Mutational analysis of an antibody Fv against a DUF1292 protein

The target was a DUF1292 domain-containing protein from Bacillaceae.

Target sequence: MKNHRYLLKDDFQAEDLAEDLKVQLEVNRFDNYTITPVASRNELIVQVPDAAGDLEDTVDQFMVDYHKGKMLE

Starting Fv, numbered sequentially along each chain: VH: EVQLVQSGAEVKKPGESLKISCKGSGYNFTNYFIGWVRQMPGKGLEWMGLIHPNTGITEYSPSFQGQVTISADKSITTAYLQWSSLKASDTAMYYCARVFIGRRYLLDSWGQGTLVTVSS VL: DIVMTQTPLSSPVTLGQPASISCRSSQSLLYKYGRNYLSWLQQRPGQPPRLLIYEASKRDSGVPDRFSGSGAGTDFTLKISRVEAEDVGVYYCMQNLHYPPTFGGGTKVEIK

Structure prediction before any mutation:
């Protein structure tokens, strides 16, 4: 299992993003992952299997797309 | 950047078939739905349906079930909207849009539109 | 299907003055974590729709801050604090919580 740590911009709530990412992954039929919001540090931790390249790419793309509507300058 | 590029305008006669396209780029095409929206001349927006390109699963608005076919070819990152027999009432602008399902049915990127004119 | 009702149908506005558009849904759009799944789209003349506001009040990237959204549950408002010439077009509210997503009838903003 690998851990990916995502720092969220101040505009985003870790629990909201975690729920939204969960929906994105479920609809795309990914499994064998864990999403942990860390509200105190405004972070998201995503645990994935060691050989989960498609899942990793999907999470990375989601983070890019998610911040698109919240990025101010 | 996310782009949805649609095929060009079409002029058709009633009874003819038609397949229009929407090519996505700048993102992982198979992880987002593609939706289709109709806008009749001078009218508002109407939801037609969507496709999940990775699985081929479609869901239609009740008003459009059986009237059109939505499909995709993920190998060329393209979604399609298809009529087997056009009617004059099919004259409209047709948009594709990317559905960011993580934010529910949010239509966060739109194609430029394909004008379909059907005249007898 | 959730019915979305927009008022007014047309909003002629003097350049530099505010505009306000109302949208009402037939069902609550409030969901988990206090989030309201109401979007606003802008369609300038001859252009495709563009996402303007999501989750009732959040501006999409590149949207000027003169656009603001508010409301909750079934009642929502889009405001343009100072209308510019480039703001002419039709504005649609859209619920994106339940399938199928549904659109309001549109409000035409024009300069008088």
């Amino acid at each position: 299992m690998k851990n990916h740590r995502y720092l969220l911009k101040d505009d985003f709530q870790a629990e909201d993003l975690a729920e939204d990412l969960k929906v994105q992954l479920e609809v795309n039929r990914f499994d064998n992952y864990t999403i942990t919001p860390v509200a105190s540090r405004n972070e998201l931790i995503v645990q994935v299997p060691d050989a989960a390249g498609d899942l990793e790419d999907t999470v990375d793309q989601f983070m890019v797309d998610y911040h698109k509507g919240k990025m101010l300058e | 950047e996310v782009q949805l590029v649609q095929s060009g305008a079409e002029v058709k006669k009633p009874g003819e078939s038609l397949k229009i396209s929407c090519k996505g780029s700048g993102y992982n095409f198979t992880n987002y739905f593609i939706g289709w929206v109709r806008q009749m001349p001078g009218k508002g927006l109407e939801w037609m349906g969507l496709i999940h390109p990775n699985t081929g699963i479609t869901e239609y608005s009740p008003s459009f079930q059986g009237q059109v076919t939505i499909s995709a070819d993920k190998s060329i990152t393209t979604a399609y909207l298809q009529w087997s027999s056009l009617k004059a009432s099919d004259t409209a602008m047709y948009y594709c849009a990317r559905v960011f399902i993580g934010r529910r049915y949010l239509l966060d990127s739109w194609g430029q539109g394909t004008l379909v004119t059907v005249s007898s | 299907d959730i019915v979305m009702t927009q008022t007014p149908l047309s909003s002629p506005v003097t350049l530099g003055q505010p505009a306000s558009i109302s949208c009402r849904s037939s069902q609550s759009l409030l969901y988990k974590y206090g989030r309201n799944y109401l979007s606003w789209l802008q369609q300038r003349p001859g252009q495709p729709p563009r996402l303007l506001i999501y989750e009732a009040s959040k501006r999409d990237s590149g949207v000027p801050d003169r656009f603001s959204g508010s409301g909750a549950g079934t009642d929502f408002t889009l405001k343009i604090s100072r209308v510019e010439a480039e703001d002419v077009g039709v504005y649609y509210c859209m619920q994106n919580l339940h399938y199928p997503p549904t659109f309001g009838g549109g409000t035409k903003v024009e300069i008088k």

All structures and outcomes were computed predictions, not experimental measurements.

1. Light R35I replaced an arginine that formed a salt bridge with target Asp20, lay against Asp16 and hydrogen-bonded to its backbone. The predicted effect on binding was strongly unfavorable. The Fv could not be placed reliably, suggesting that the starting design depended on a positive charge at this acidic patch.

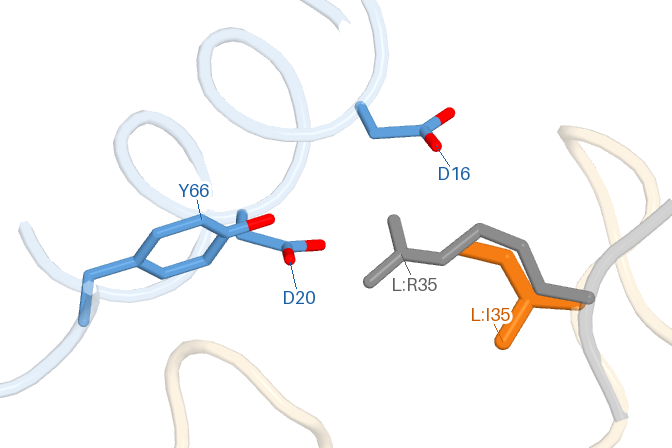
Light R35I overlaid on the earlier pose, with the old side chain in gray, the new in orange, and target Asp16, Asp20 and Tyr66 in blue. Each close-up shows one of several predicted models, with close polar atoms joined by dashes; the discussion ignores those that don't recur across predictions.

2. Heavy R103H was combined with light R35I; heavy Arg103 had rested against target Tyr66 and hydrogen-bonded to its backbone. The prediction was a large loss in affinity. No dependable pose emerged, and since light R35I alone had behaved similarly, the histidine's effect was unclear.

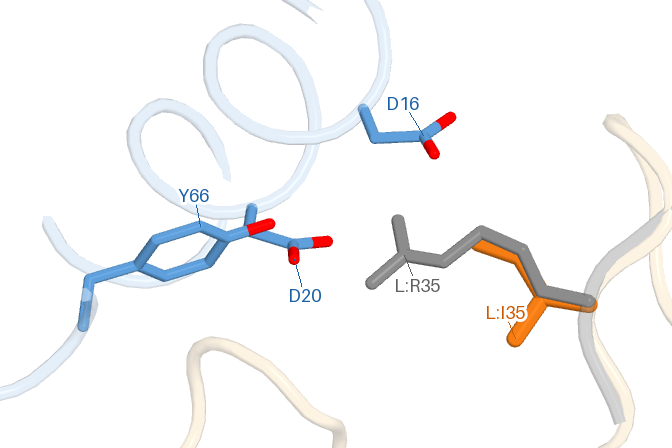
Light R35I overlaid on the earlier pose, with target Asp16, Asp20 and Tyr66.

3. Heavy F33I/R103H altered the side chains touching target Val27 and Tyr66, respectively. The modelled complex was looser than that of the working design, still the starting Fv. Its pose was uncertain; isoleucine may have covered Val27 less well than an aromatic ring, but neither mutation was isolated.

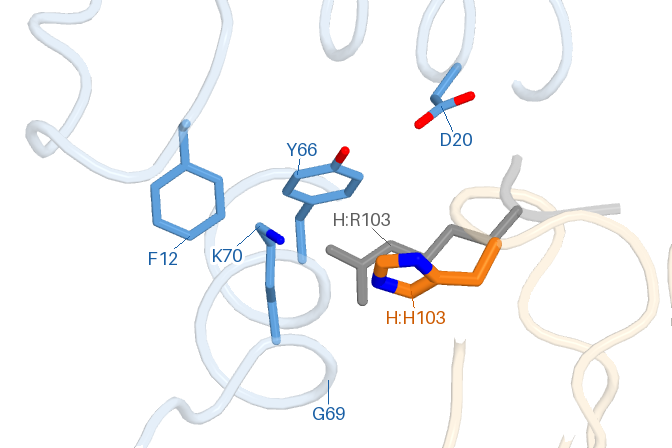
Heavy R103H with target Phe12, Asp20, Tyr66, Gly69 and Lys70.

4. Heavy R103F exchanged the arginine beside target Tyr66 for a nonpolar ring. It was predicted to impair binding. The model gave no trustworthy pose, possibly because a phenylalanine side chain cannot hydrogen-bond to the Tyr66 backbone.

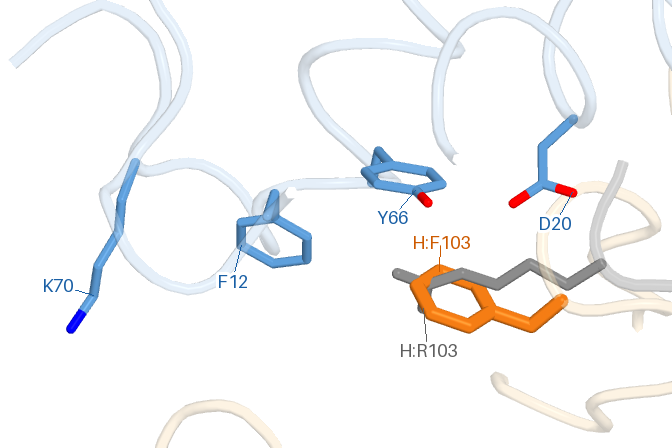
Heavy R103F with target Phe12, Asp20, Tyr66 and Lys70.

5. Heavy Y32H replaced a tyrosine that hydrogen-bonded to target Asp65. The computed effect was neutral, and the working design stood. Histidine only grazed target Gln24 and Asp65, and heavy His52 lost its hydrogen bond to target Asn28, so neither bond seemed essential.

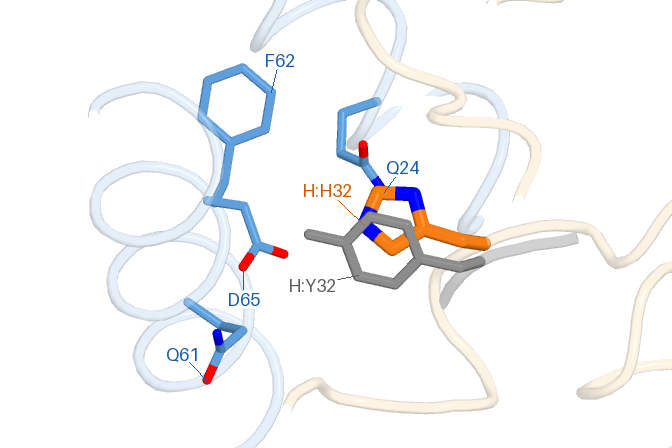
Heavy Y32H with target Gln24, Gln61, Phe62 and Asp65.

6. Heavy T58I/R103H changed a threonine with no persistent target contact and the arginine beside target Tyr66. The prediction was a gain in affinity, and this became the working design. Heavy Ile58 made no stable contact, while His103 retained the packing and hydrogen bond with Tyr66, as a polar ring can. Heavy Tyr32 and His52 gained packing against target Gln61 and Asn28, respectively, and light Glu55 no longer sat near the like-charged target Asp20, although heavy Gly102 lost its backbone hydrogen bond to target Gln24. These shifts may explain the gain, which could not be assigned to either mutation alone.

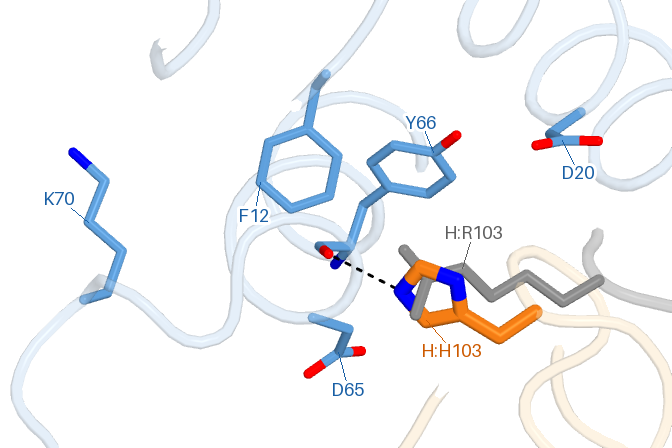
Heavy R103H with target Phe12, Asp20, Asp65, Tyr66 and Lys70.

7. Heavy G26Y added a large ring where glycine had scarcely reached target Gln61. In the model it appeared to have no effect on binding, and it was not kept. Tyrosine made the same marginal contact, probably lying too far out to bury useful surface.

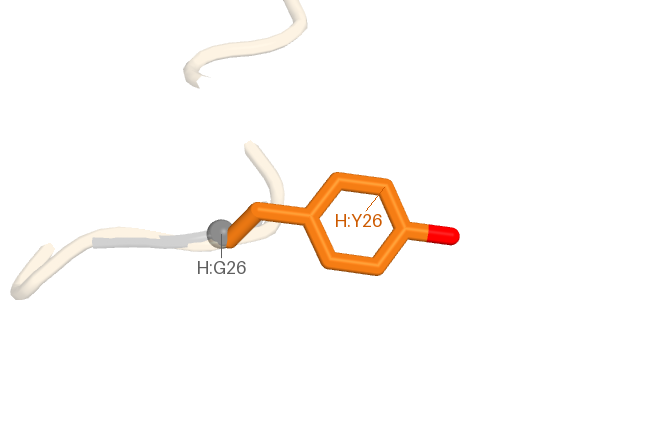
Heavy G26Y, with no target residue near enough to be drawn.

8. Heavy Y32N and light Y54T replaced two tyrosines, the first contacting target Gln61 and Asp65, the second target Lys68. The predicted effect was strongly unfavorable. The asparagine only brushed target Gln24, and the threonine held no contact. Heavy His103 lost its hydrogen bond to target Tyr66, and heavy Asp108 its salt bridge to Lys68. Shorter side chains probably left this region less supported, although their separate costs were unresolved.

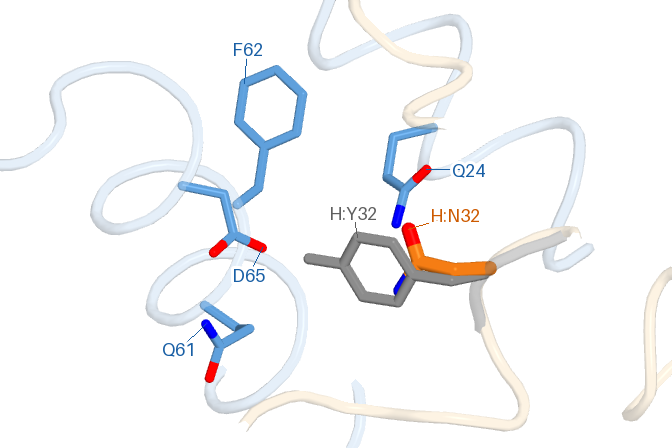
Heavy Y32N with target Gln24, Gln61, Phe62 and Asp65.

9. Light R35I was applied to design 6, where the arginine formed a salt bridge with target Asp20 and a hydrogen bond with Tyr66. The modelled complex was far looser than with the working design. No reliable pose was found, implying that this background also depended on the arginine.

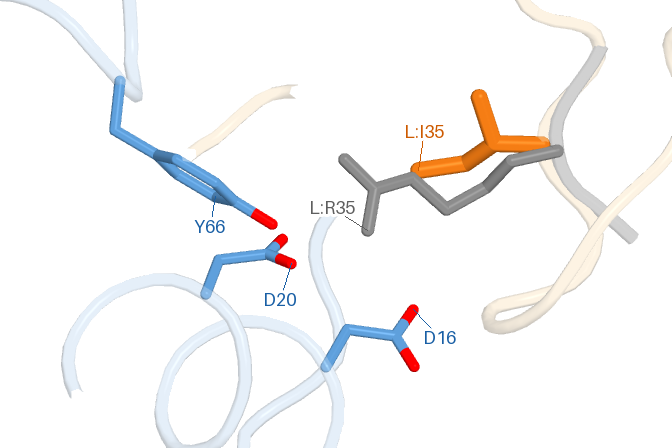
Light R35I overlaid on the earlier pose, beside target Asp16, Asp20 and Tyr66.

10. Light Y37A truncated a CDR-L1 tyrosine that had no lasting target contact. It was predicted to improve binding and entered the working design. Alanine made no stable contact either, but light Lys32 gained a salt bridge to target Asp20 and light Lys58 settled against target Phe12, while heavy His52 lost its packing against target Asn28. The benefit was presumably indirect, with reduced bulk letting neighboring loops adjust.

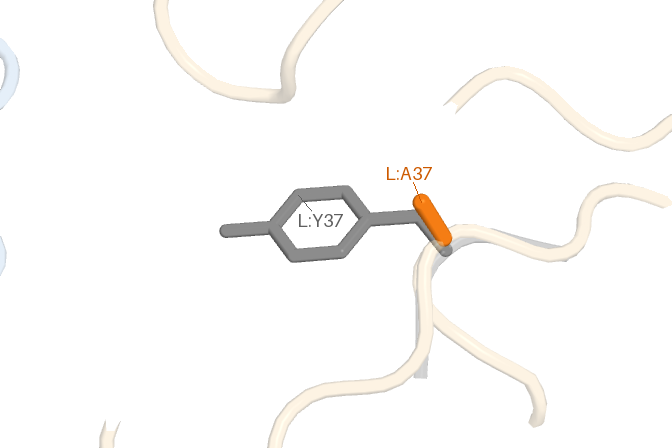
Light Y37A, with no target residue near enough to be drawn.

11. Light R35I was made in design 10, where the arginine lay against target Asp16 and formed salt bridges with Asp16 and Asp20. The computed effect was unfavorable, though less severely than before. Isoleucine only skimmed Asp16, while heavy His52 regained packing against target Asn28 and light Lys58 hydrogen-bonded to the backbone of target Asp11. The bridge from light Lys32 to Asp20 may have cushioned the loss of charge.

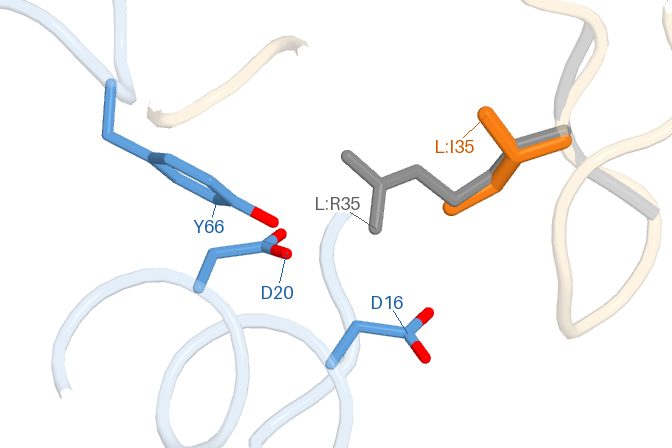
Light R35I with target Asp16, Asp20 and Tyr66.

12. Heavy N31Y/R98S replaced an asparagine hydrogen-bonded to target Asn28 and Thr58, and an arginine salt-bridged to target Asp65. The prediction was a large loss in affinity. The tyrosine engaged target Gln24, Gln61 and Asp65 instead, and the serine had no stable partner. The new contacts apparently could not replace the original polar network, but neither mutation could be blamed individually.

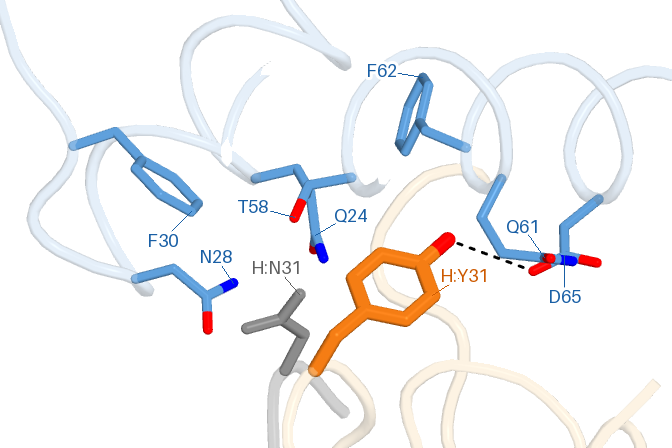
Heavy N31Y with target Gln24, Asn28, Thr58, Gln61 and Asp65.

13. Light K32N removed a lysine that formed salt bridges with target Glu19 and Asp20. The modelled complex was about as tight as with the working design, which was retained. Asparagine made only glancing contact with target Asp16, Glu19 and Asp20. The lysine's charge was perhaps dispensable while light Arg35 served the same patch.

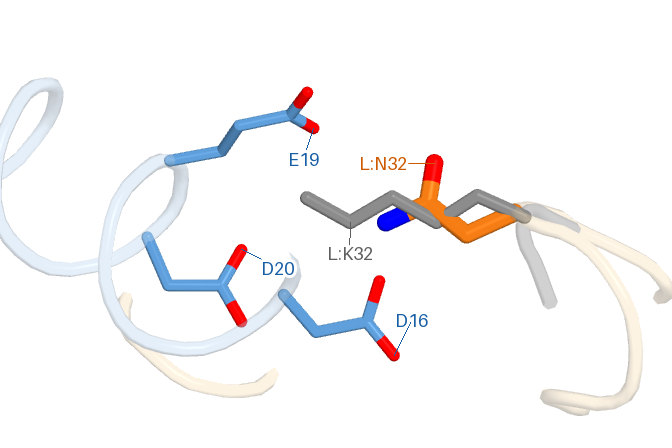
Light K32N with target Asp16, Glu19 and Asp20.

14. Heavy G102R was paired with light Y54F. The glycine had lightly touched target Asp20, Phe62 and Tyr66, and the tyrosine had rested against target Lys68. The pair was predicted to impair binding severely. No credible pose remained; arginine may have overcrowded the space at glycine, although loss of the tyrosine hydroxyl could have contributed.

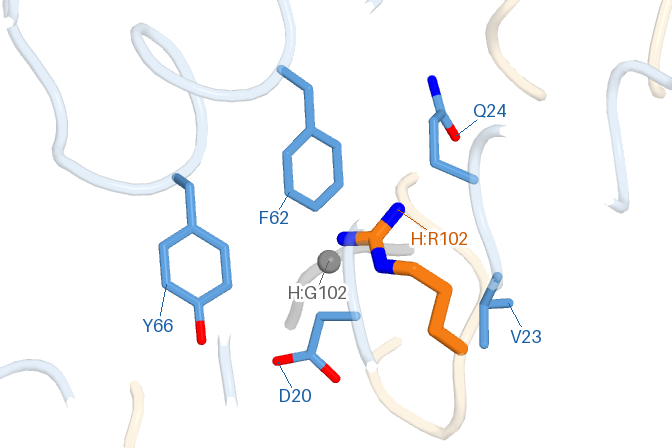
Heavy G102R overlaid on the earlier pose, with target Asp20, Val23, Gln24, Phe62 and Tyr66.

15. Heavy H103P/L106Y changed the histidine bonded to target Tyr66 and a leucine that just reached target Lys68. The predicted effect was strongly unfavorable. Neither new residue held a contact, heavy Ile101 lost its packing against target Gln24, and heavy Asp108 its salt bridge to Lys68. Proline cannot donate a hydrogen bond, and either its rigidity or the tyrosine's bulk may have distorted CDR-H3.

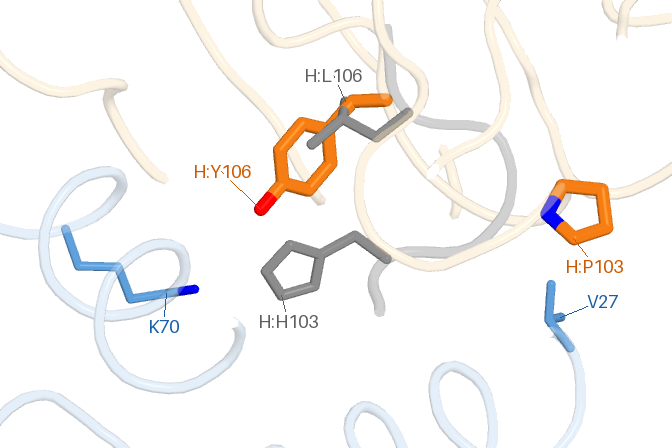
Heavy H103P/L106Y, with the old binder overlaid on the new pose, and target Val27 and Lys70.

16. Light R35I/P101L replaced the arginine bridging target Asp16 and Asp20, together with a CDR-L3 proline lacking stable target contact. The prediction was a gain in affinity, and both mutations entered the working design. Light Ile35 now packed against Asp16, while Leu101 stayed out of steady contact. Heavy Ile101 traded target Val27 for Asp20, heavy His103 and His52 gained packing against target Phe12 and Asn28, respectively, and heavy Asp108 left both the like-charged target Asp65 and its partner Lys68. Comparison with design 11 showed that P101L made the difference when Ile35 was present, perhaps by letting CDR-H3 reposition.

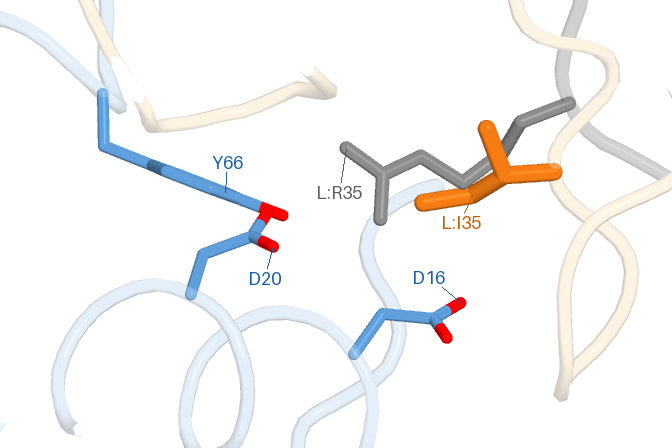
Light R35I beside target Asp16, Asp20 and Tyr66.

17. Heavy Y32N and light K32R altered the tyrosine contacting target Gln61 and Asp65 and the lysine paired with target Glu19. The modelled complex was essentially as tight as with the working design, and neither mutation was kept. Arginine preserved the packing and salt bridge, while asparagine only grazed target Gln24. This tolerance hinted that light Y54T had been costly in design 8, although the backgrounds and partner mutations differed.

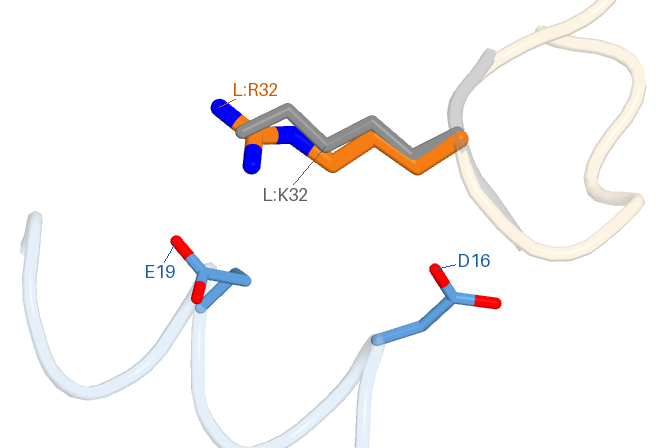
Light K32R with target Asp16 and Glu19.

18. Heavy F100N replaced a ring nestled against target Phe62, Asp65 and Tyr66. It was predicted to impair binding severely. The Fv could no longer be positioned with confidence, probably because a small polar amide could not cover this largely aromatic surface.

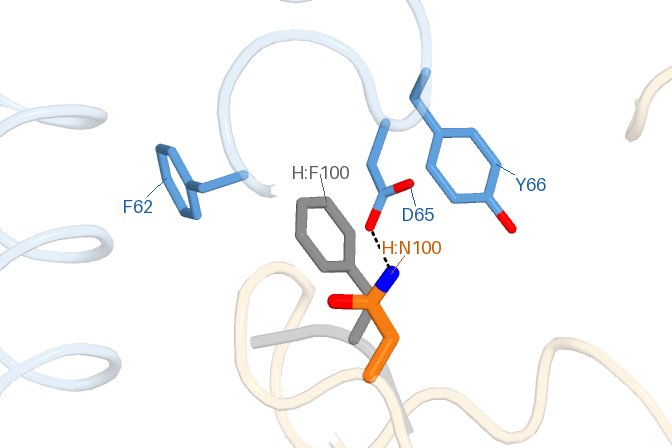
Heavy F100N with target Phe62, Asp65 and Tyr66.

Design 16 was the best overall, carrying heavy T58I/R103H and light R35I/Y37A/P101L. Its interface was confidently modelled, and its predicted binding was far better than that of the starting Fv.

Final sequence: VH: EVQLVQSGAEVKKPGESLKISCKGSGYNFTNYFIGWVRQMPGKGLEWMGLIHPNTGIIEYSPSFQGQVTISADKSITTAYLQWSSLKASDTAMYYCARVFIGHRYLLDSWGQGTLVTVSS VL: DIVMTQTPLSSPVTLGQPASISCRSSQSLLYKYGINALSWLQQRPGQPPRLLIYEASKRDSGVPDRFSGSGAGTDFTLKISRVEAEDVGVYYCMQNLHYPLTFGGGTKVEIK

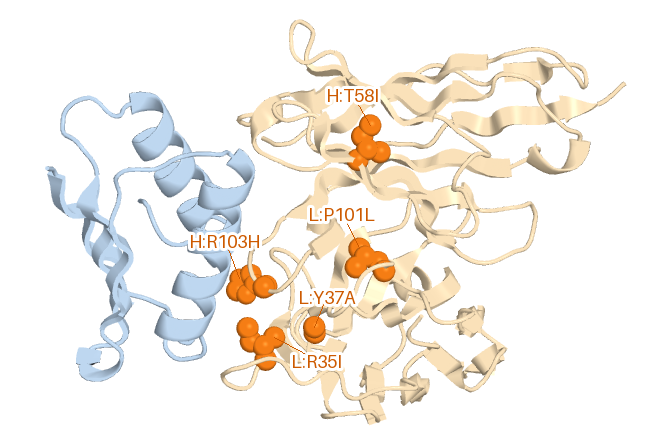
The final complex, with the target in pale blue, the binder in pale orange and side chains differing from the start as orange spheres.

For this target, the predictions favored an aromatic ring at heavy 100 against target Phe62 and Tyr66, and a side chain at heavy 103 that could both pack and donate a hydrogen bond. Less certainly, since the evidence came from paired mutations, they favored keeping heavy Phe33 on target Val27, heavy Asn31 at target Asn28, heavy Arg98 opposite target Asp65, and light Tyr54 against target Lys68.

The target's acidic Asp16, Glu19 and Asp20 suited positive partners, finally light Lys32 and heavy Arg104, and isoleucine at light 35 was favored only alongside light Leu101. A small residue at light 37 also helped without direct contact. The predictions argued against a small polar residue at heavy 100, phenylalanine at heavy 103 and, more tentatively, proline there or bulk at heavy 102.